# Tuning a nanobody against a fruit fly lysosomal thiol reductase

The surface this nanobody covers combines a short strand, neighbouring helices and their loops, and carries both acidic and hydrophobic side chains. It belongs to gamma-interferon-inducible lysosomal thiol reductase isoform X2, from the melanogaster subgroup. All structures and binding changes here are computed, not measured in the lab.

Target: MNMRGVSSRNLSHNIFAVDGSCDIWALLVSKSQLHDRAASKVVVTVYYEALCPDSKYFLAKQLLPTFKIAKSIMEVKLAPYGKAKTKQYNGKITFDCQHGPTECQANIYHACAAEMIEDPLLRLEVATCMIMDNRLPEEAMYKCAKQFNFDVTIIQNCFESNRGVDLLKVIGEATHLLRPPVTFIPTITIDGSQGRQESILKDLFSEICKAAGDSEEVKDVCQN

Starting nanobody: QVQLQESGGGLVQAGGSLRLSCAASGTIYSIYRMGWYRQAPGKEREFVATINRRGNPYYADSVKGRFTISRDNAKNTVYLQMNSLKPEDTAVYYCAVFGIDAGGGFGILTYWGQGTQVTVSS

A model of the two together, with the target as the first chain:
Amino acid sequence: MNMRGVSSRNLSHNIFAVDGSCDIWALLVSKSQLHDRAASKVVVTVYYEALCPDSKYFLAKQLLPTFKIAKSIMEVKLAPYGKAKTKQYNGKITFDCQHGPTECQANIYHACAAEMIEDPLLRLEVATCMIMDNRLPEEAMYKCAKQFNFDVTIIQNCFESNRGVDLLKVIGEATHLLRPPVTFIPTITIDGSQGRQESILKDLFSEICKAAGDSEEVKDVCQN
Amino acid sequence: QVQLQESGGGLVQAGGSLRLSCAASGTIYSIYRMGWYRQAPGKEREFVATINRRGNPYYADSVKGRFTISRDNAKNTVYLQMNSLKPEDTAVYYCAVFGIDAGGGFGILTYWGQGTQVTVSS
């Protein structure tokens, strides 16, 4: 076993959903880079902003198409936050987003969709649908959840409760832990490593296949 | 802060109608959504209807076609016209108002009413 990390695959379990602890999230991300080899998937984390044109392009043209053909060998984690700032005063949490309050609203809808939609393909389809036009974030969420037959109230309740704000705060904390620090949006990690961003942004499928190893399943997906 | 005054609940026979209202007063930020939720005994609170800042309504499947949500922007009041009422509609109905505070950073502000009882008898 490679000594560098606990497999990030452990982070896909319900541990984050149960108590929402920031310490547990940060600890589990760290430990998931350590490995045990049962059913290893390459973990792709996308750090993005809901009103960023480059984030929109990556989700629509690289991430979703790649996931549709490679979902058996990869996981996707969505981190909408980017270069936002989190402020806390008298227990009240607020955000300052790079593209204004509309982006904050859209980022929280994306965070809620990523948390509340359990099916990984459906989750990515809804997020990709929403990012195509987030100028009216609530309308984008309603349209996209309905298009994929997901209950809009599940996402809306998350958005309107403390949960939506807490999710975005936790995503921001995870974004700030990245080394090197995020300077461009989107920033993508593969198994926790930023690697060569230009190569990832141009051909995610190739980079997933390079990271995935040589199992029979990987050969079936990558050598078609 | 924001205070919500609900009215219009009561007892009605199946097939009847009620009209709920909820008036919001106090310091009101940018309201982006107003809505109605309900809670029957022993059940979790569930969504009924909502109306956004552009006036577009959205309904739970169980009430679609029977309930109509509307708003009066001048009075900061949301209404729920409930027609063709069924015993399954018996619940405490809660008004909710959702605002965006963007003055010193983006925040979401949520306000709930105290609830009004709707009872539909067979």
């Amino acid at each position: 076993m490679n000594m560098r990390g606990v497999s990030s695959r452990n982070l896909s379990h319900n541990i984050f959903a149960v108590d929402g602890s920031c310490d547990i999230w940060a600890l589990l991300v760290s430990k998931s880079q350590l490995h045990d080899r049962a059913a290893s998937k390459v973990v792709v984390t996308v750090y993005y902003e809901a009103l960023c044109p480059d984030s929109k392009y990556f989700l629509a043209k690289q991430l979703l198409p790649t996931f549709k053909i490679a979902k058996s060998i990869m996981e996707v984690k969505l981190a909408p936050y980017g270069k936002a700032k989190t402020k806390q005063y008298n227990g009240k949490i607020t955000f300052d987003c790079q593209h204004g309050p509309t982006e904050c609203q859209a980022n929280i809808y994306h965070a809620c969709a990523a948390e509340m939609i359990e099916d990984p393909l459906l989750r990515l389809e809804v997020a990709t649908c929403m990012i195509m036009d987030n100028r009216l974030p609530e309308e984008a969420m309603y349209k996209c959840a309905k298009q994929f037959n997901f209950d809009v109230t599940i996402i809306q309740n998350c958005f309107e409760s403390n949960r939506g704000v807490d999710l975005l705060k936790v995503i921001g904390e995870a974004t700030h832990l990245l080394r090197p620090p995020v300077t461009f949006i989107p920033t993508i990690t593969i198994d926790g490593s930023q690697g060569r961003q230009e190569s990832i942004l141009k051909d995610l499928f190739s980079e997933i296949c390079k990271a995935a190893g040589d199992s029979e399943e990987v050969k079936d997906v990558c050598q078609n | 802060q924001v205070q919500l005054q609900e009215s219009g609940g009561g007892l009605v026979q199946a097939g009847g109608s009620l009209r709920l209202s909820c008036a919001a007063s106090g310091t009101i930020y940018s309201i982006y959504r107003m809505g109605w939720y309900r809670q029957a005994p022993g059940k979790e609170r569930e969504f009924v209807a909502t109306i956004n800042r552009r006036g577009n309504p959205y309904y739970a499947d169980s009430v679609k076609g029977r309930f109509t949500i509307s708003r009066d922007n001048a009075k900061n009041t949301v209404y729920l016209q409930m027609n063709s009422l069924k015993p399954e509609d018996t619940a405490v109905y809660y008004c909710a108002v959702f605002g965006i505070d963007a003055g010193g950073g983006f925040g979401i502000l949520t306000y709930w009413g105290q609830g009004t009882q709707v009872t539909v008898s067979s």

Numbering runs sequentially along each chain, without an antibody scheme. Mutations are always in the binder, and each variant is built on and compared with the incumbent, the best design so far.

## The three CDR loops

The starting design has no reliable placement on the target, so its residues have no contacts to report. The first variant pairs R53→T in CDR2 with F98→H in CDR3. It is predicted to bind worse and also finds no clear position, leaving no contacts to explain why.

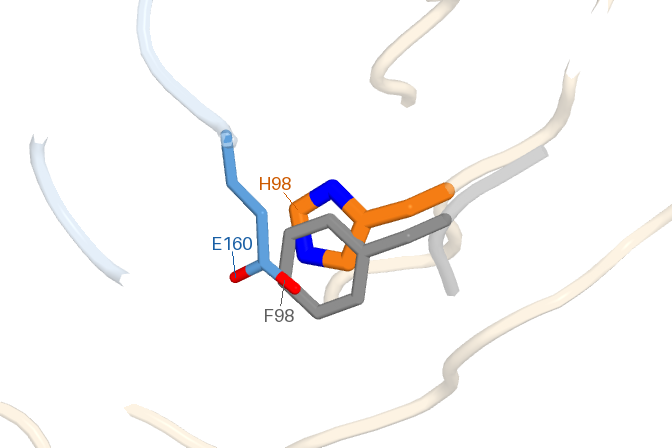
F98→H near target E160, with the old side chain gray, the new one orange and the target blue. In every panel, a dashed line is a polar contact in that particular model; the text counts only contacts that most of the models share.

G105→T and I108→R alter two CDR3 residues, again without known partners. Predicted binding is worse, and the placement stays uncertain.

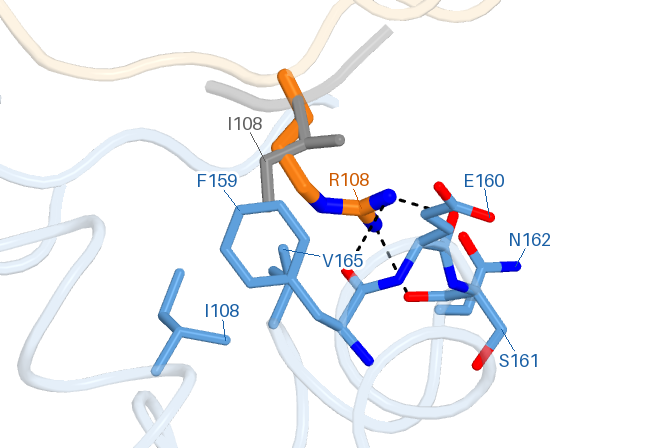
Binder I108→R with target I108, F159, E160, S161 and V165.

Y32→L in CDR1 comes with G105→S, at equally undefined positions. This variant is expected to bind worse too, and remains unplaced.

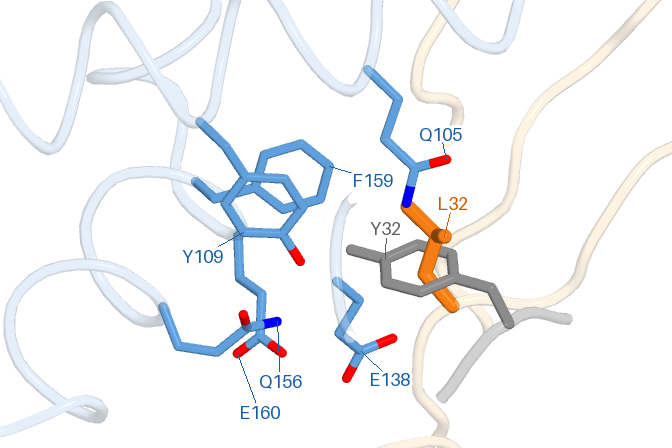
Y32→L with target Q105, E138, F159 and E160.

## CDR3 and the target strand

G107→S gives a side chain to a glycine with no established contacts. The variant is predicted to bind better and becomes the incumbent. It now docks in a defined way, with S107 hydrogen bonding to target T94 and the backbone of target I93. Serine probably helps by offering a small polar group to the strand while making the loop less floppy.

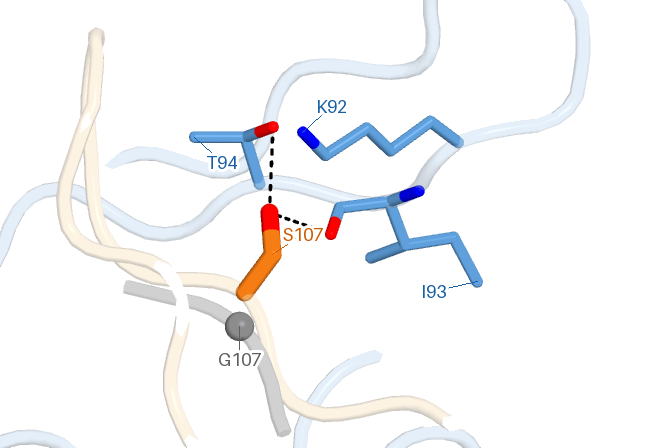
G107→S beside target K92, I93 and T94.

Next come N52→S and I108→R. Binder N52 has no lasting contact, while binder I108 rests against target F159 and V165. Predicted binding is better, so both carry forward. S52 hydrogen bonds to target E139, and R108 reaches the backbone of target F159, E160 and S161. Arginine plausibly suits this helix end because it can donate hydrogen bonds to exposed carbonyls while its long stem still packs.

The binder also shifts, trading salt bridges: its R33 gains one to target E138, while its R53 and D101 lose theirs. Neither mutation can take sole credit, especially as I108→R appeared earlier in a losing pair.

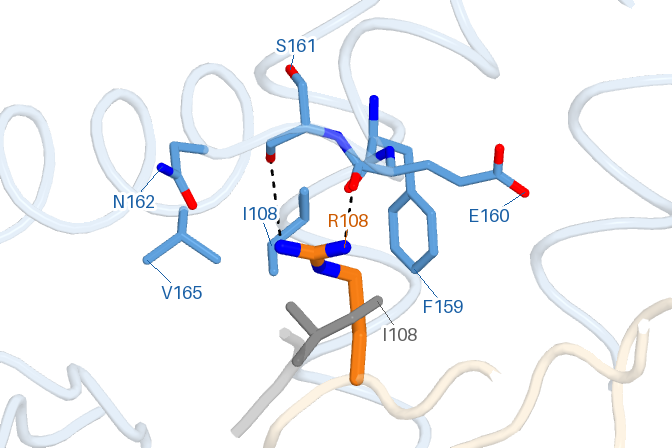
Binder I108→R among target F159, E160, S161 and V165.

## The face around target E138 and Y142

R53→N and P57→E change CDR2, where R53 makes a backbone-mediated hydrogen bond with target E139 and P57 grazes target K146. Predicted binding is essentially unchanged, and the incumbent stays. Neither replacement holds a contact, and binder S52 and R54 lose hydrogen bonds to E139, suggesting that those bonds contribute little in this pose.

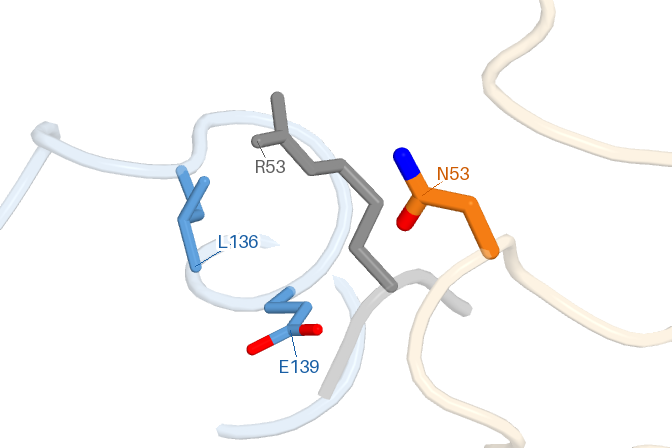
R53→N near target L136 and E139.

Y58→H is combined with R108→F. Y58 lies against target Y142, V152 and T153 and hydrogen bonds to D151, while R108 holds the backbone around target E160. The pair is predicted to bind far worse, with no dependable docking. Phenylalanine cannot supply arginine's hydrogen bonds and histidine covers less surface than tyrosine, so either could be responsible.

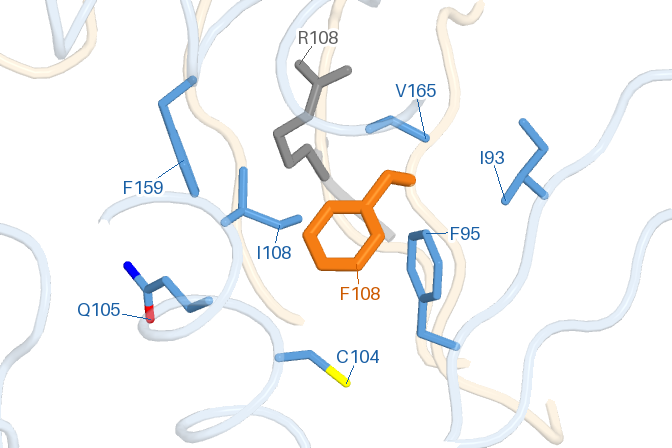
R108→F with target I93, F95, F159 and V165.

Y32→P replaces a ring lying on target E138 and F159, and S107→L replaces a serine that now only brushes target K92 and T94. Far worse binding is predicted, and the defined pose disappears. Proline may distort CDR1 as well as removing the ring, and leucine may crowd the strand.

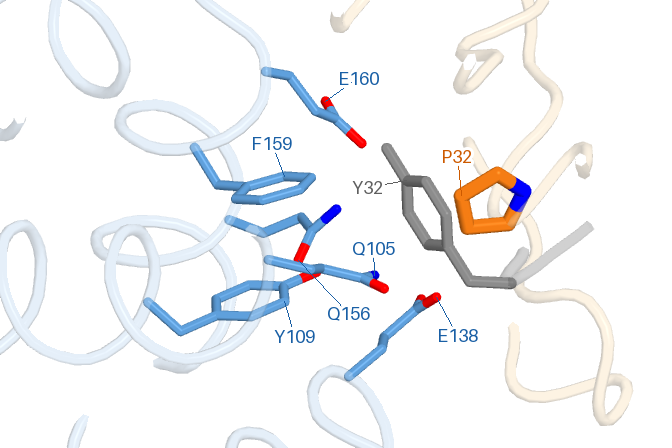
Y32→P with target Q105, E138, F159 and E160.

Another variant combines Y58→R, F98→Y and G105→R. Y58 sits on the target Y142 patch, F98 leans on target E160, and G105 skims target T94 and F95. It is expected to bind far worse and has no settled position. Lost aromatic packing or added bulk in CDR3 could explain this, but the three effects cannot be separated.

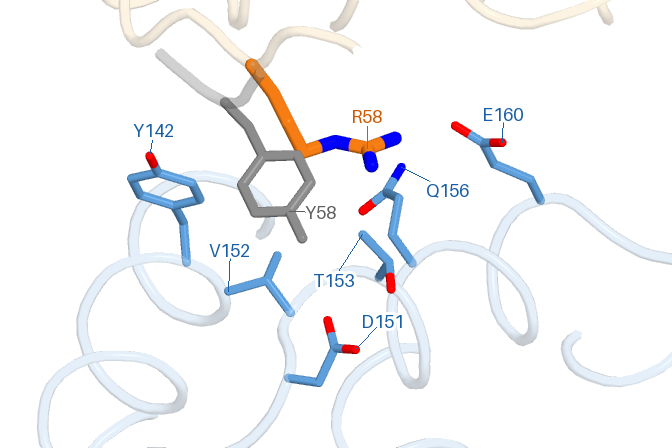
Y58→R with target Y142, D151, V152 and T153.

## Around target E160

R33→N arrives with F98→I. R33 packs against target E138 and Y142 and forms a salt bridge with E138, while F98 contacts target E160. The prediction is for far worse binding, without a trustworthy placement. Asparagine lacks the reach and charge that likely suit this acidic surface, though isoleucine may share the blame.

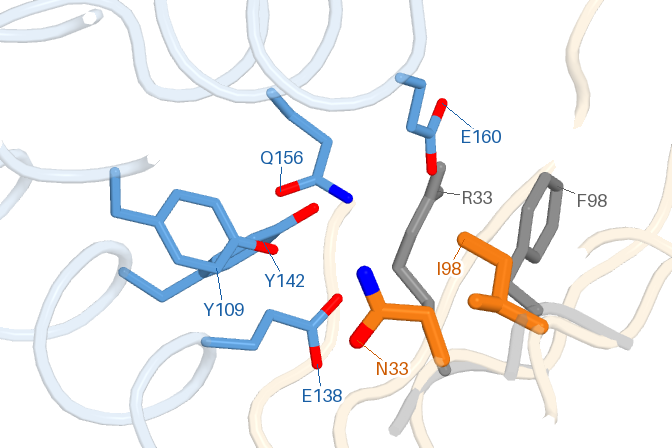
R33→N and F98→I overlaid on the earlier pose, near target E138, Y142 and E160.

The same two residues, with the same contacts, are then changed by R33→Y and F98→K. This variant is also predicted to bind far worse and fails to settle. A positive charge at 98 apparently does not make up for removing the one at 33.

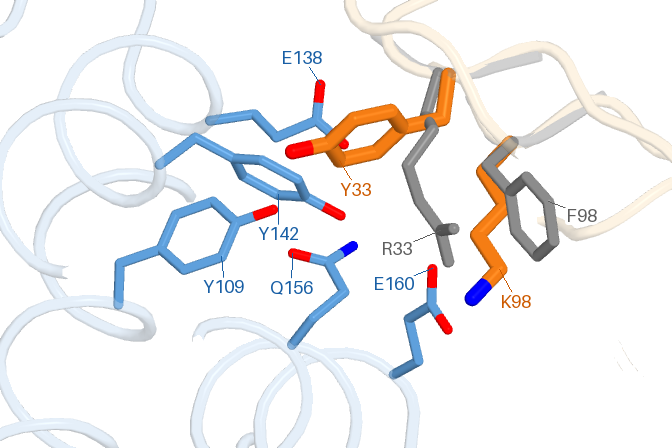
R33→Y and F98→K overlaid on the earlier pose, near target E138, Y142 and E160.

F98→L revisits the E160 contact, together with F106→Y. Binder F106 pairs backbone to backbone with target F95 and nestles among target F95, P101, C104, Q105 and I108. The pair is predicted to bind better and takes over as incumbent. Y106 keeps all those contacts, and L98 touches target W25 as well as E160.

As the pose shifts, binder Y32 gains a hydrogen bond to target Q105, and binder R33 leaves E138, so that particular salt bridge seems dispensable. Leucine may allow a better seating while tyrosine preserves the aromatic anchor, but neither is tested alone.

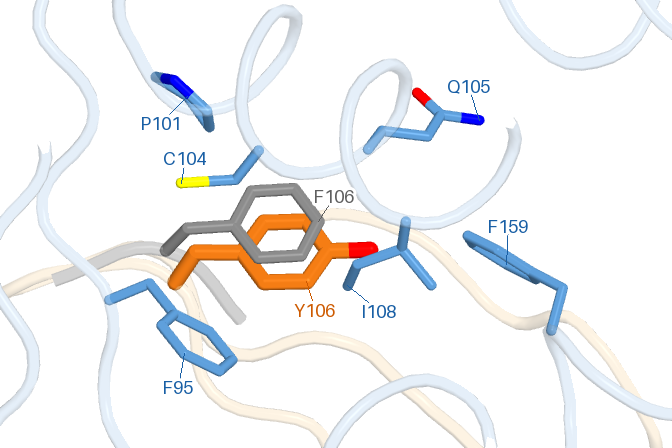
F106→Y among target F95, P101, C104, Q105 and I108.

## Target P101 and the adjoining strand

N56→R changes a residue with no persistent partner, and A102→M lengthens one that touches target P101. Predicted binding is far worse. M102 still meets P101 and R56 just reaches target T153, but the binder moves, losing contacts from its Y29, R33 and Y37 to target P101, W25 and I24, respectively. The rearrangement may be the cost, though its cause is unclear.

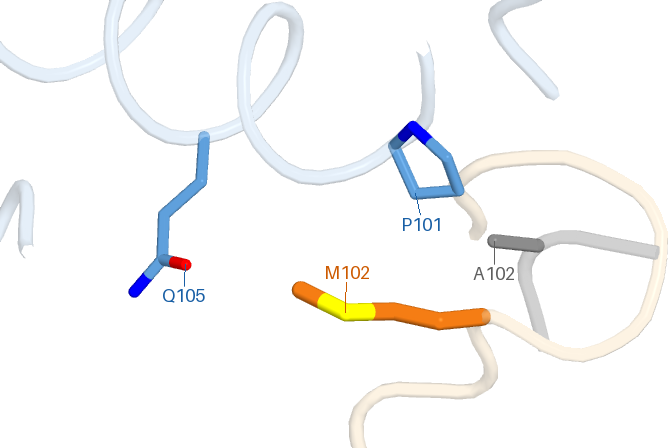
A102→M beside target P101 and Q105.

V97→W and G105→Y put large rings where V97 lightly touches target W25 and G105 skims target T94 and F95. The variant is expected to bind far worse, with no clear docking. There may be too little room for one or both rings.

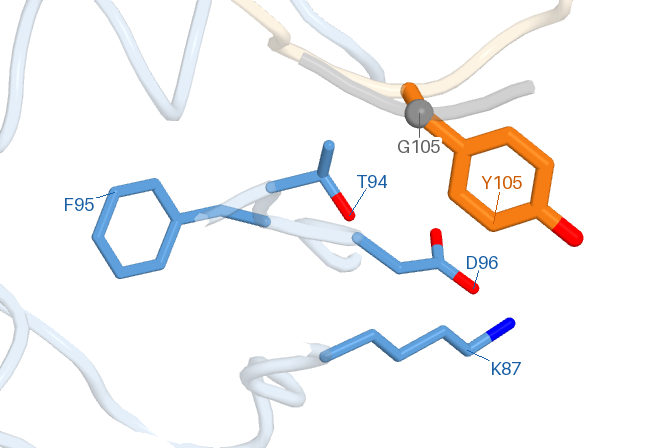
G105→Y with target K87, T94, F95 and D96.

I28→T, A102→M and G105→T come together. I28 has no regular contact, A102 touches target P101, and G105 lies lightly on the strand. Better binding is predicted, and all three enter the incumbent. T28 remains unengaged, M102 spreads over target P101, T102 and Q105, and T105 packs against target T94 and D96. The pose shifts again: binder R33 loses its salt bridge to target E160, but it and binder R53 gain backbone-mediated hydrogen bonds with that residue.

Flexible methionine and compact threonine plausibly fill space left by alanine and glycine. Both appeared in losing variants, however, so any benefit seems to depend on the surrounding sequence.

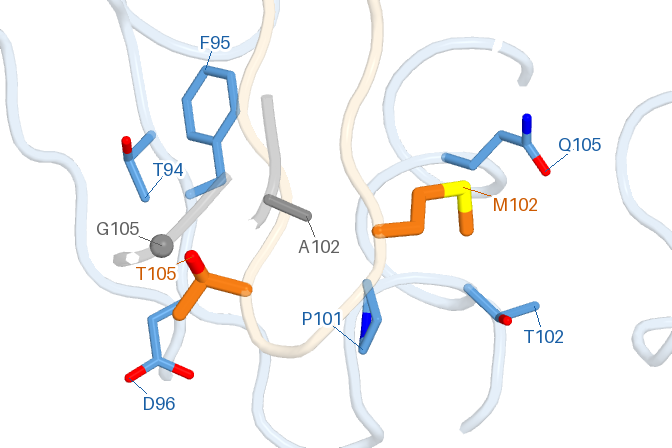
A102→M and G105→T, with the old binder overlaid on the new pose, near target T94, D96, P101, T102 and Q105.

L109→T shortens a side chain resting on target K92, and T110→R changes one with no stable contact. The pair is predicted to bind far worse. T109 hardly reaches K92, and R110 finds no partner. Leucine probably covers the lysine's hydrocarbon stem better, although this small contact change does not fully explain so large a drop.

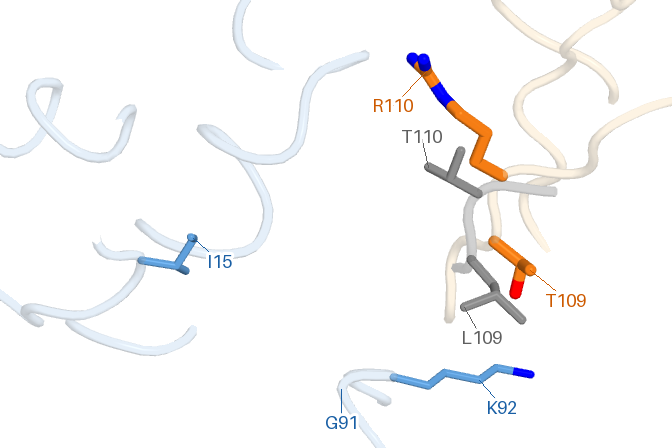
L109→T and T110→R near target I15, G91 and K92.

## What this target wants

The best design carries I28→T, N52→S, F98→L, A102→M, G105→T, F106→Y, G107→S and I108→R. It has a confidently modelled interface and is predicted to bind far better than the start.

Final nanobody: QVQLQESGGGLVQAGGSLRLSCAASGTTYSIYRMGWYRQAPGKEREFVATISRRGNPYYADSVKGRFTISRDNAKNTVYLQMNSLKPEDTAVYYCAVLGIDMGGTYSRLTYWGQGTQVTVSS

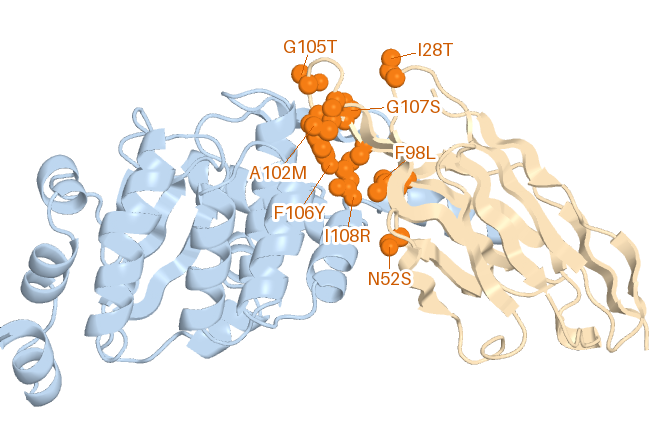
The final complex, with the target pale blue, the binder pale orange and the mutated side chains as orange spheres.

The predictions favor a CDR3 laid along the target strand. Binder position 106 holds an aromatic ring between target F95 and the P101 helix. Beside it, a small polar residue at 107 hydrogen bonds to target T94, the only gain traced to a single mutation. Arginine at 108 bonds to the backbone of target F159 and S161, and leucine at 109 covers target K92. In this setting, leucine at 98, methionine at 102 and threonine at 105 complete the packing.

On the acidic side, the modelled interface uses binder Y32 against target Q105, F159 and E160, binder R33 against N157 and E160, and binder R53 and R54 for salt bridges around E138 and E139.

The predictions discourage bulky replacements at binder 97, 105 and 107, proline at 32, and giving up R33, Y58, R108 or L109. Each warning comes from combined mutations, so none is established for one position alone.